Interviewer: A proline sits in a loop between helices on our target, a NinB family protein from Hyphomicrobiales, with a 68-residue minibinder modelled against it.

The target sequence is: MSDRFVDTEQARQMLILFIQAQKLPFTATLAPGKHRTTAQNRLQRKWMTEIAEQMPDEKAEYWRGYCKLRFGVPMLRAENEEFRAKYDAVVKPLSYEQKIAIMSEPLDLPVTRIMTTKQKTAYLDEIFRHFSEQGVILTIPDDPSLIGQPERRKVA

The starting binder is: EAERLLALIRANGDDLSALSPEEQARFIDIAFDVILEFLEEQGLIEDLAEWRRRMEPFRREWKRRLRQ

Computed backbone of the complex, before any changes:
Amino acid sequence: MSDRFVDTEQARQMLILFIQAQKLPFTATLAPGKHRTTAQNRLQRKWMTEIAEQMPDEKAEYWRGYCKLRFGVPMLRAENEEFRAKYDAVVKPLSYEQKIAIMSEPLDLPVTRIMTTKQKTAYLDEIFRHFSEQGVILTIPDDPSLIGQPERRKVA
Amino acid sequence: EAERLLALIRANGDDLSALSPEEQARFIDIAFDVILEFLEEQGLIEDLAEWRRRMEPFRREWKRRLRQ
């Protein structure tokens, strides 16, 4: 299943191409509107590109899987018992390379897609801190609440 | 067989390397089945049989790498 936000004509054209490539039969759902989780998904994609440009040994898709594995999995294992049970049974024993592959296309284990908005905010904050500490410059969003700032407990 | 392989993995610290290459290949099949079931429970797959068929090349590639 693919979850795509379409807010530009370019995104519409990419969705059309994606649909044309899918085998029949399939089910598609369109929902109107825009919400904060969609903005967070767009920011994450932008950050993966920026990381790959500054750490070019790996592609953006690798870094997306890396973040899911390093920051997303521990959060979900702590907060989602069904995810924990299945992950620990059959993913945890796999090699690092296999874990990254599962997080990436085409398998694309749903880690961020099953997060709440609050969980996604904390996840993005972890990514920002991790890569900033390594000297990677990530675009700061116009709406800082997408990454938990200035509303993080560090202020209080 | 799945339970036996899981028990072996747990006995060896959740490390797949304790299994022979053939046992690792069987575990990969089990892992794909569990992952597919999880995706289905989340409403992400409507036709499990079709998804399994589409993923078969990737599962074969992982098992092929184990034999190298």
């Amino acid at each position: 299943m693919s979850d795509r936000f379409v807010d530009t004509e370019q995104a519409r054209q990419m969705l059309i191409l994606f649909i044309q490539a899918q085998k029949l039969p399939f089910t598609a759902t369109l929902a109107p509107g825009k919400h904060r989780t969609t903005a967070q998904n767009r920011l994450q994609r932008k950050w993966m590109t920026e990381i790959a440009e500054q750490m070019p040994d790996e592609k953006a898709e690798y870094w997306r899987g890396y973040c899911k594995l390093r920051f997303g999995v521990p959060m979900l294992r702590a907060e989602n018992e069904e995810f924990r049970a299945k992950y620990d049974a059959v993913v945890k024993p796999l090699s690092y390379e296999q874990k990254i592959a599962i997080m990436s296309e085409p398998l694309d284990l749903p880690v961020t897609r099953i997060m709440t908005t609050k969980q996604k905010t904390a996840y993005l904050d972890e990514i920002f801190r991790h890569f900033s500490e390594q000297g990677v410059i990530l675009t700061i969003p116009d709406d800082p609440s997408l990454i938990g700032q200035p509303e993080r407990r560090k202020v209080a | 067989e799945a339970e036996r392989l899981l028990a072996l993995i747990r006995a060896n610290g959740d490390d797949l390397s304790a299994l022979s290459p053939e046992e690792q290949a069987r575990f990969i099949d089990i892992a794909f089945d569990v992952i597919l079931e999880f995706l289905e429970e989340q409403g992400l797959i409507e036709d499990l049989a079709e998804w399994r068929r589409r993923m078969e090349p990737f599962r074969r590639e992982w098992k092929r790498r184990l034999r190298q």

How do they meet?

Designer: That proline, target P93, lies against the binder's first helix, the loop after it and its second helix. The second helix runs across target V90, K86 and P110, and the third covers target I102, P106 and L107. Every structure and binding effect here is computed, not measured.

Interviewer: Estimate whether the binder mutation I9V improves, impairs or maintains binding.

Designer: It likely improves it greatly, and becomes the running best. In the first helix, valine touches target P93 just as isoleucine does. Binder D14 gains contact with that proline, while binder L16 loses target L94 and binder F32 loses target L107. A shorter side chain may let the binder settle closer around P93, though the contacts hardly explain so large a gain.

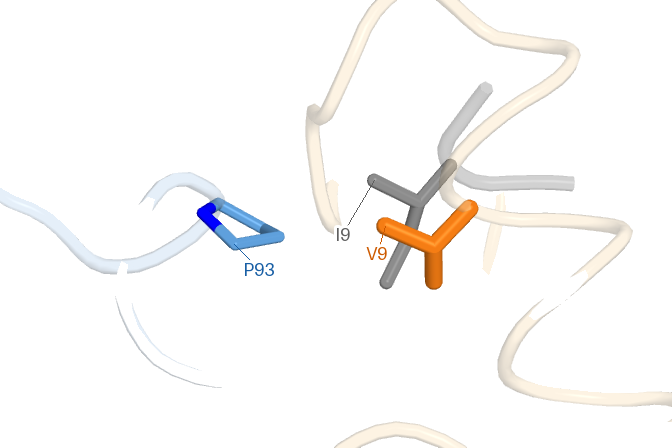
I9V beside target P93, with the old side chain gray, the new one orange and target residues blue. Here and below, any dashes link polar atoms that lie close in one sampled model; the discussion ignores those that don't recur across predictions.

Interviewer: Compare I35F with the running best. Which binds more tightly?

Designer: The running best, by a wide predicted margin. Binder I35, in the second helix, rests against target L107 and L109. With phenylalanine, no reliable complex emerges. The ring is hydrophobic too, so I suspect its size or shape is the trouble.

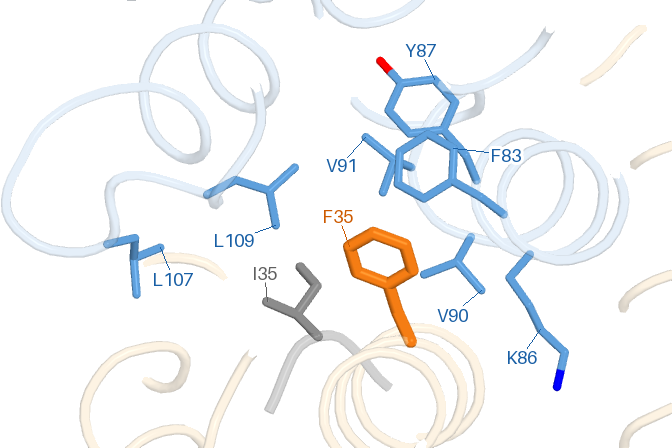
I35F among target residues including V90, V91, L107 and L109.

Interviewer: Does W62N favour or disfavour binding?

Designer: It strongly disfavours it in the prediction. Binder W62, in the third helix, covers target L94 and I102, and the asparagine design has no dependable placement. A small polar amide probably cannot replace a broad ring over those nonpolar side chains.

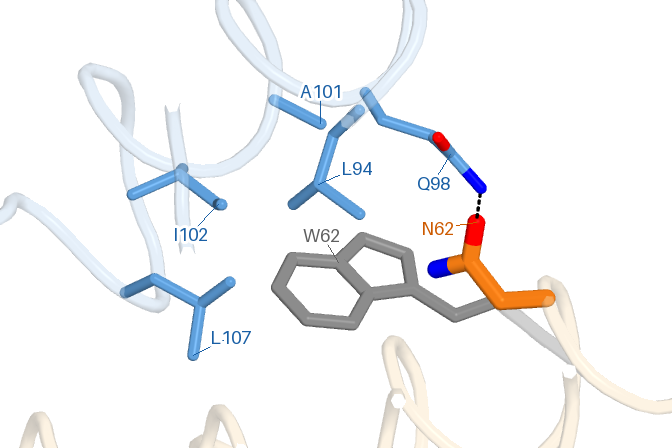
W62N near target L94, Q98 and I102.

Interviewer: What is the effect of L16E on affinity?

Designer: Predicted affinity falls sharply. Binder L16 reaches from its loop to target P93, and with glutamate the binding arrangement becomes uncertain. A proline ring offers nothing to compensate a charge, which may be why leucine suits it better.

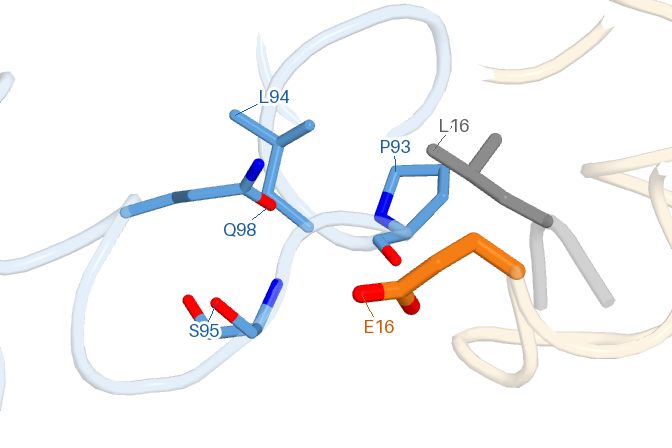
L16E near target P93 and L94.

Interviewer: Will the target be bound less tightly after I28V+L39A+R65M?

Designer: Yes, much less tightly, by prediction. In the running best, binder I28 grazes target L94, binder L39 leans on target P110, and binder R65 forms a salt bridge with target E97. The mutations trim nonpolar side chains and remove a charge, and no convincing complex remains. I can't divide the blame among them.

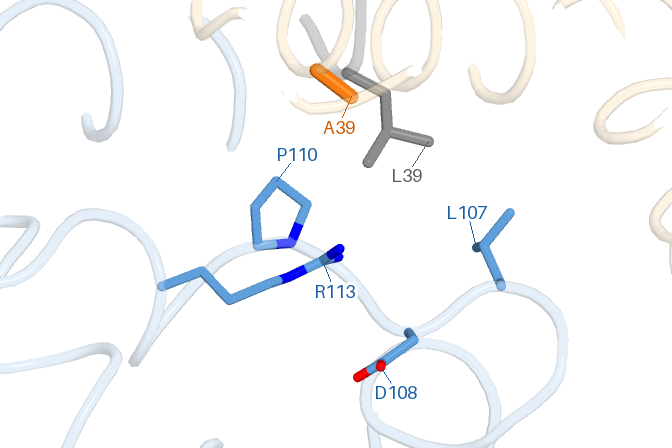
L39A near target L107, D108, P110 and R113.

Interviewer: What would you estimate for F58M?

Designer: It likely improves binding greatly, and is carried forward. In the third helix, binder F58 touches target A101, P106 and L107. Methionine keeps only A101, and binder I35 loses target L109, so the contacts don't explain the gain. Perhaps a flexible chain is easier to accommodate than a rigid ring.

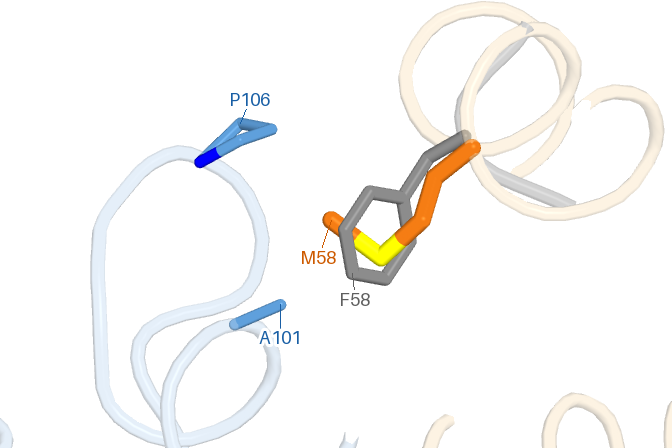
F58M near target A101 and P106, with the old binder laid onto the new pose.

Interviewer: Which binds more tightly, F38V+L39M+M58A or the running best?

Designer: The running best is predicted to, by far. Binder F38 spans target E82, F83, K86 and P110, whereas valine reaches only P110. M39 merely skims the target's L107, D108 and P110, and A58 loses target A101. Binder F32, I35 and Q42 pick up contacts, apparently too little to compensate. Lost nonpolar coverage is a plausible cause, but no mutation is isolated.

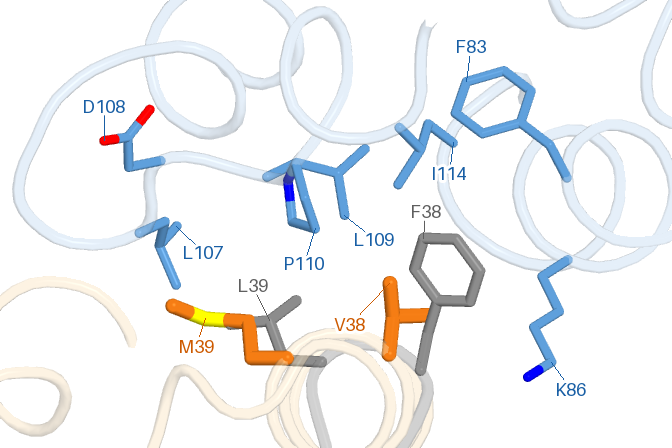
F38V+L39M near target F83, K86, L107 and P110.

Interviewer: Is L16N favourable or unfavourable?

Designer: Unfavourable, in the model. Leucine's firm contact with target P93 gives way to a light brush against P93 and L94, although binder E46 gains target L17. Together with L16E, this suggests the spot prefers a nonpolar side chain, with a neutral amide perhaps less disruptive than a charge.

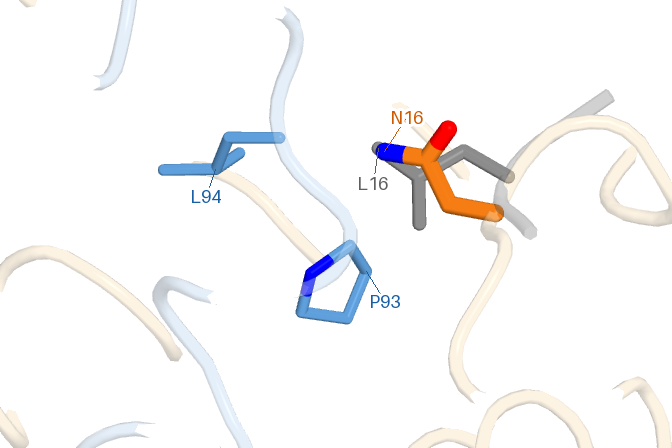
L16N beside target P93 and L94.

Interviewer: Evaluate the effect of F27K on affinity.

Designer: Computed affinity drops steeply. Binder F27, in the second helix, lies across target V90, P93 and L94, and the lysine design finds no trustworthy position on the target. A thin, charged chain is presumably a poor substitute for a flat ring on this hydrophobic patch.

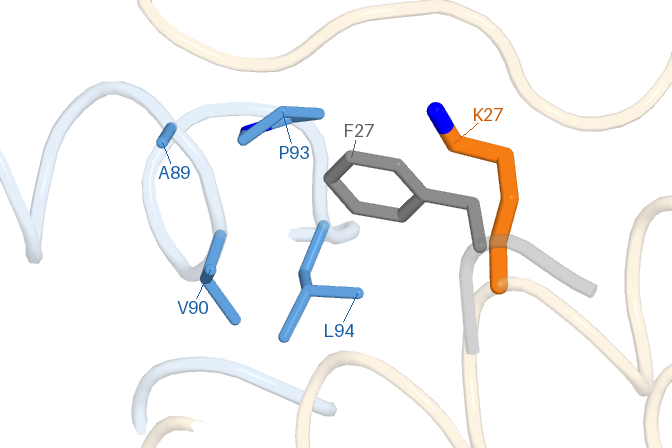
F27K facing target V90, P93 and L94.

Interviewer: Does I45L+L48E+A49R loosen the binder's hold?

Designer: No, it is predicted to tighten it, and this becomes the running best. Binder I45, in a loop, only grazes target M14 and L17, and leucine there makes no lasting contact. Positions 48 and 49, in the third helix, have none before or after. Elsewhere, binder R54 gains a salt bridge with target E105. The effect may be indirect, through how that helix sits, and I can't credit any single mutation.

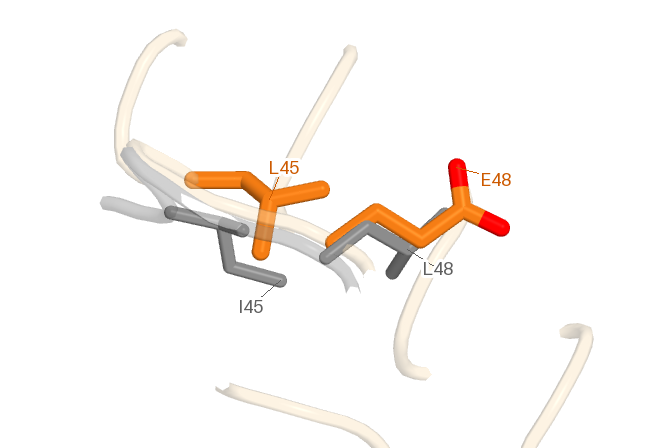
I45L+L48E, with no target residue close enough to be drawn.

Interviewer: Would F27L improve, impair or maintain binding?

Designer: It likely impairs it severely. Leucine holds none of the ring's contacts with target V90, P93 and L94. Binder W62 also loses L94, while binder I35 and M58 gain target I102 and P106 respectively. Hydrophobicity alone seems insufficient here, and the ring's breadth probably matters.

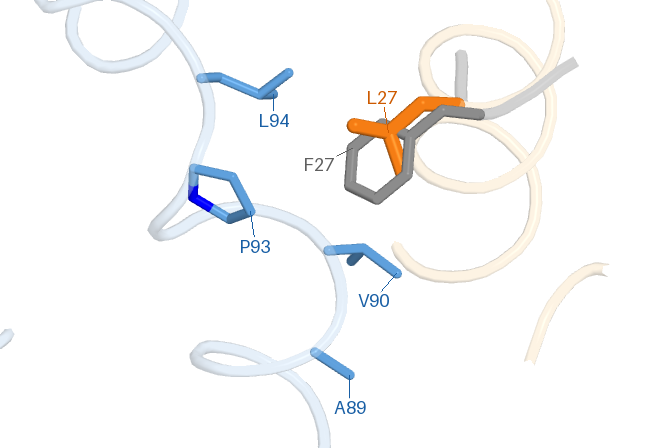
F27L facing target V90, P93 and L94.

Interviewer: How does L6V compare with the running best?

Designer: Their predicted binding looks equivalent, so L6 stays. That first-helix leucine lightly touches target A89 and V90. Valine settles against A89, and binder I35 gains target V91. This looks like an edge position where either nonpolar side chain serves.

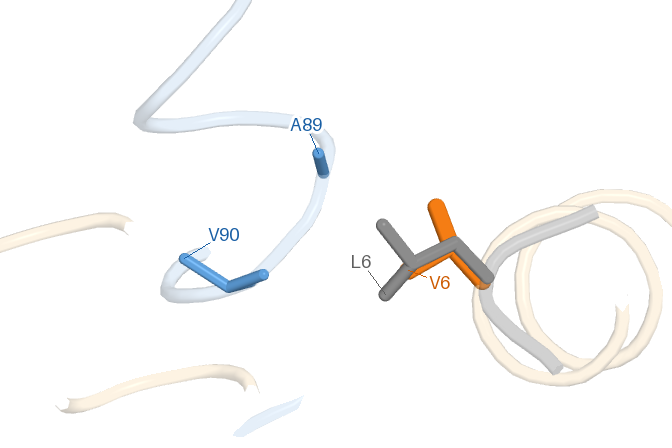
L6V beside target A89 and V90.

Interviewer: Comment on whether F27R favours binding.

Designer: It is predicted to disfavour it heavily. Arginine keeps no steady hold on target V90, P93 or L94. Binder V9 also loses P93, and binder D14 loses target K92, salt bridge included. Arginine has a flat end, but a charged one. I infer that the phenyl ring helps seat this whole region.

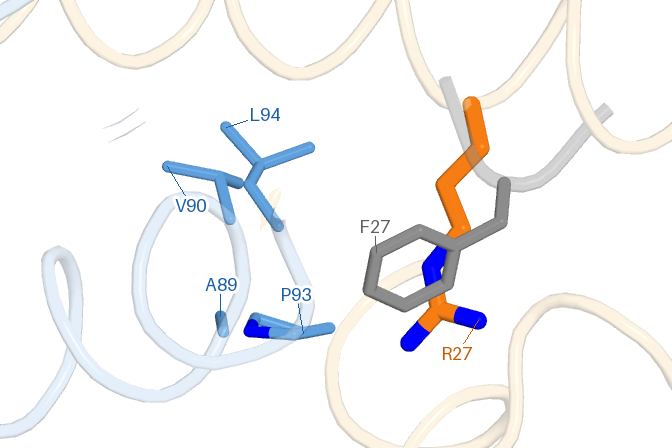
F27R facing target V90, P93 and L94.

Interviewer: What does I35Q do to affinity?

Designer: Expected affinity decreases sharply. Isoleucine sits against target L107 and L109, while glutamine yields no credible complex. Its amide would probably be buried without hydrogen-bond partners. Taken with I35F, the position seems to need both nonpolar character and a compact shape.

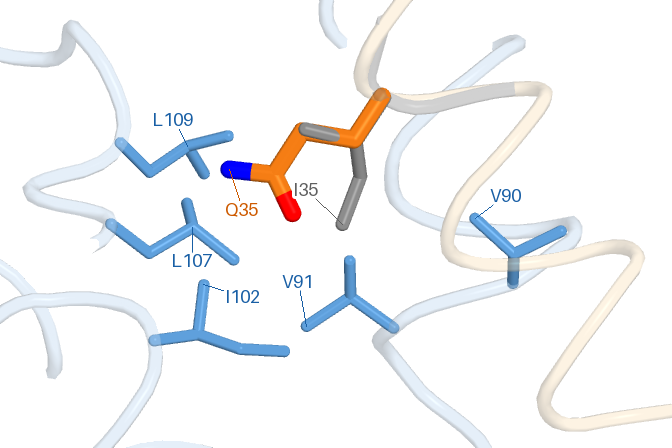
I35Q near target V90, L107 and L109, with the variant laid onto the earlier design's pose.

Interviewer: Will the target be bound less tightly after E37R?

Designer: No, about equally tightly in the prediction, and E37 is kept. That second-helix glutamate forms a salt bridge with target K86. Arginine makes no persistent contact, while binder E46 gains a hydrogen bond to target Q10. The bridge seems dispensable, perhaps because binder E41 also pairs with K86.

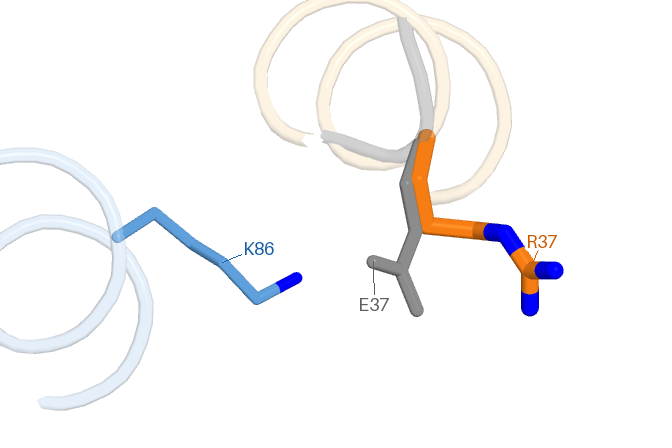
E37R near target K86, with the old binder laid onto the new pose.

Interviewer: Estimate the effect of L44K.

Designer: It likely impairs binding. Binder L44, in the loop after the second helix, rests on target P110. Lysine instead forms a salt bridge with target D108 and lies against R113. Other binder residues gain contacts, but F38 loses target I114, M58 loses target A101, and R54 loses its bridge to target E105. An exposed ion pair may not repay those losses and the leucine's cover over the proline.

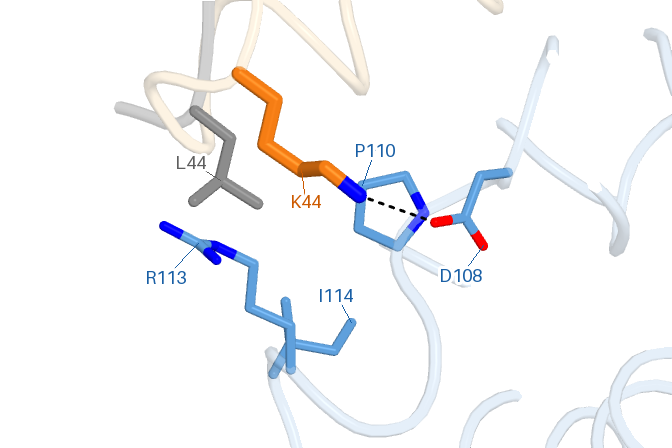
L44K among target D108, P110, R113 and I114.

Interviewer: Between W62S and the running best, which binds more tightly?

Designer: The running best, according to the prediction. Tryptophan covers target L94, Q98 and I102, whereas serine only just reaches Q98. Binder M58 picks up I102, but binder R54 loses its bridge to target E105. As with asparagine, a small polar residue seems to leave the patch poorly covered. The penalty is milder, though the surrounding binder differs too.

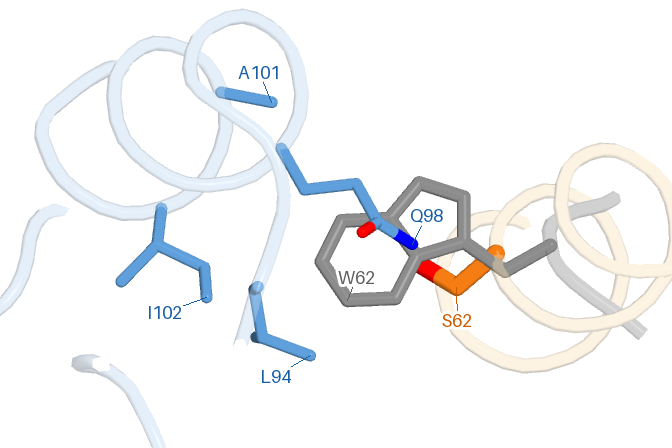
W62S near target L94, Q98 and I102.

Interviewer: Does F27I+Q42L+M58D favour or disfavour binding?

Designer: It strongly disfavours predicted binding. In the running best, binder F27 covers target V90, P93 and L94, binder Q42 touches target I114, and binder M58 touches target A101. The new design has no reliable bound arrangement. Losing the ring fits the other results at position 27, but an aspartate beside nonpolar A101 could also hurt, and Q42L's share is unknown.

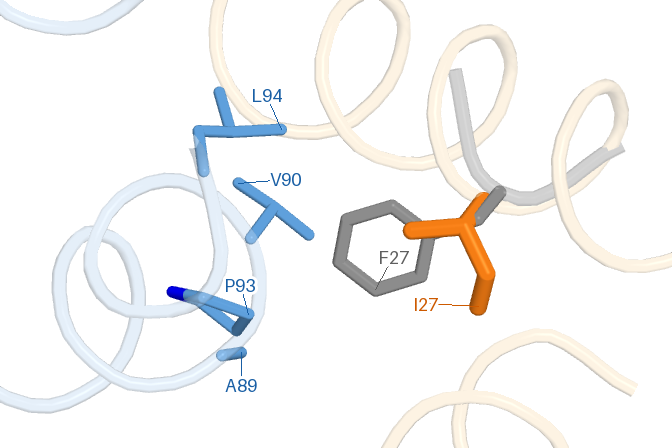
F27I near target V90, P93 and L94, with the variant laid onto the earlier design's pose.

Interviewer: Which design comes out best overall?

Designer: The one carrying I9V+I45L+L48E+A49R+F58M. It is predicted to bind far better than the start, with a confidently modelled interface.

Its sequence is: EAERLLALVRANGDDLSALSPEEQARFIDIAFDVILEFLEEQGLLEDEREWRRRMEPMRREWKRRLRQ

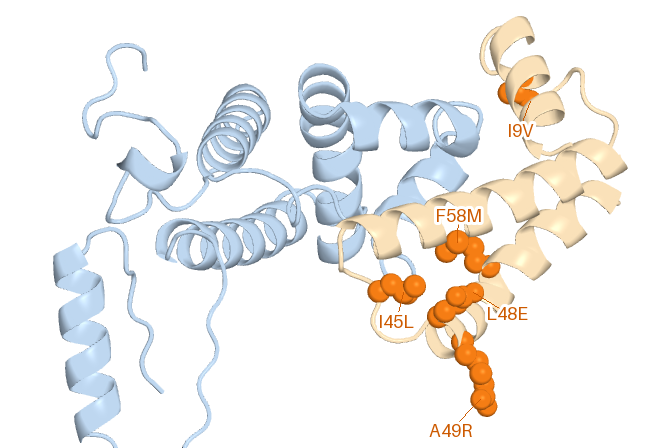
The whole final complex, with the target pale blue, the binder pale orange and side chains that differ from the start as orange spheres.

Interviewer: What does this target want from a binder?

Designer: The predictions favour well-fitted nonpolar side chains over its hydrophobic patches. On the binder, that means phenylalanine at 27 across target V90, P93 and L94, with valine at 9 and leucine at 16 around the proline. They favour compact isoleucine at 35 against target L107 and L109, broad tryptophan at 62 over target L94 and I102, methionine rather than phenylalanine at 58, and leucine at 44 on target P110. Binder F38 and L39 also cover P110, though neither is changed alone.

Salt bridges to target K86, K92, E97 and E105 border these patches. Binder positions 6 and 37 tolerate the substitutions tried, and changes away from the interface can help. The predictions argue against shrinking the rings at 27 and 62, putting a ring at 35, or placing polar or charged groups at 16, 27, 35 or 44, even when a new salt bridge comes with the change.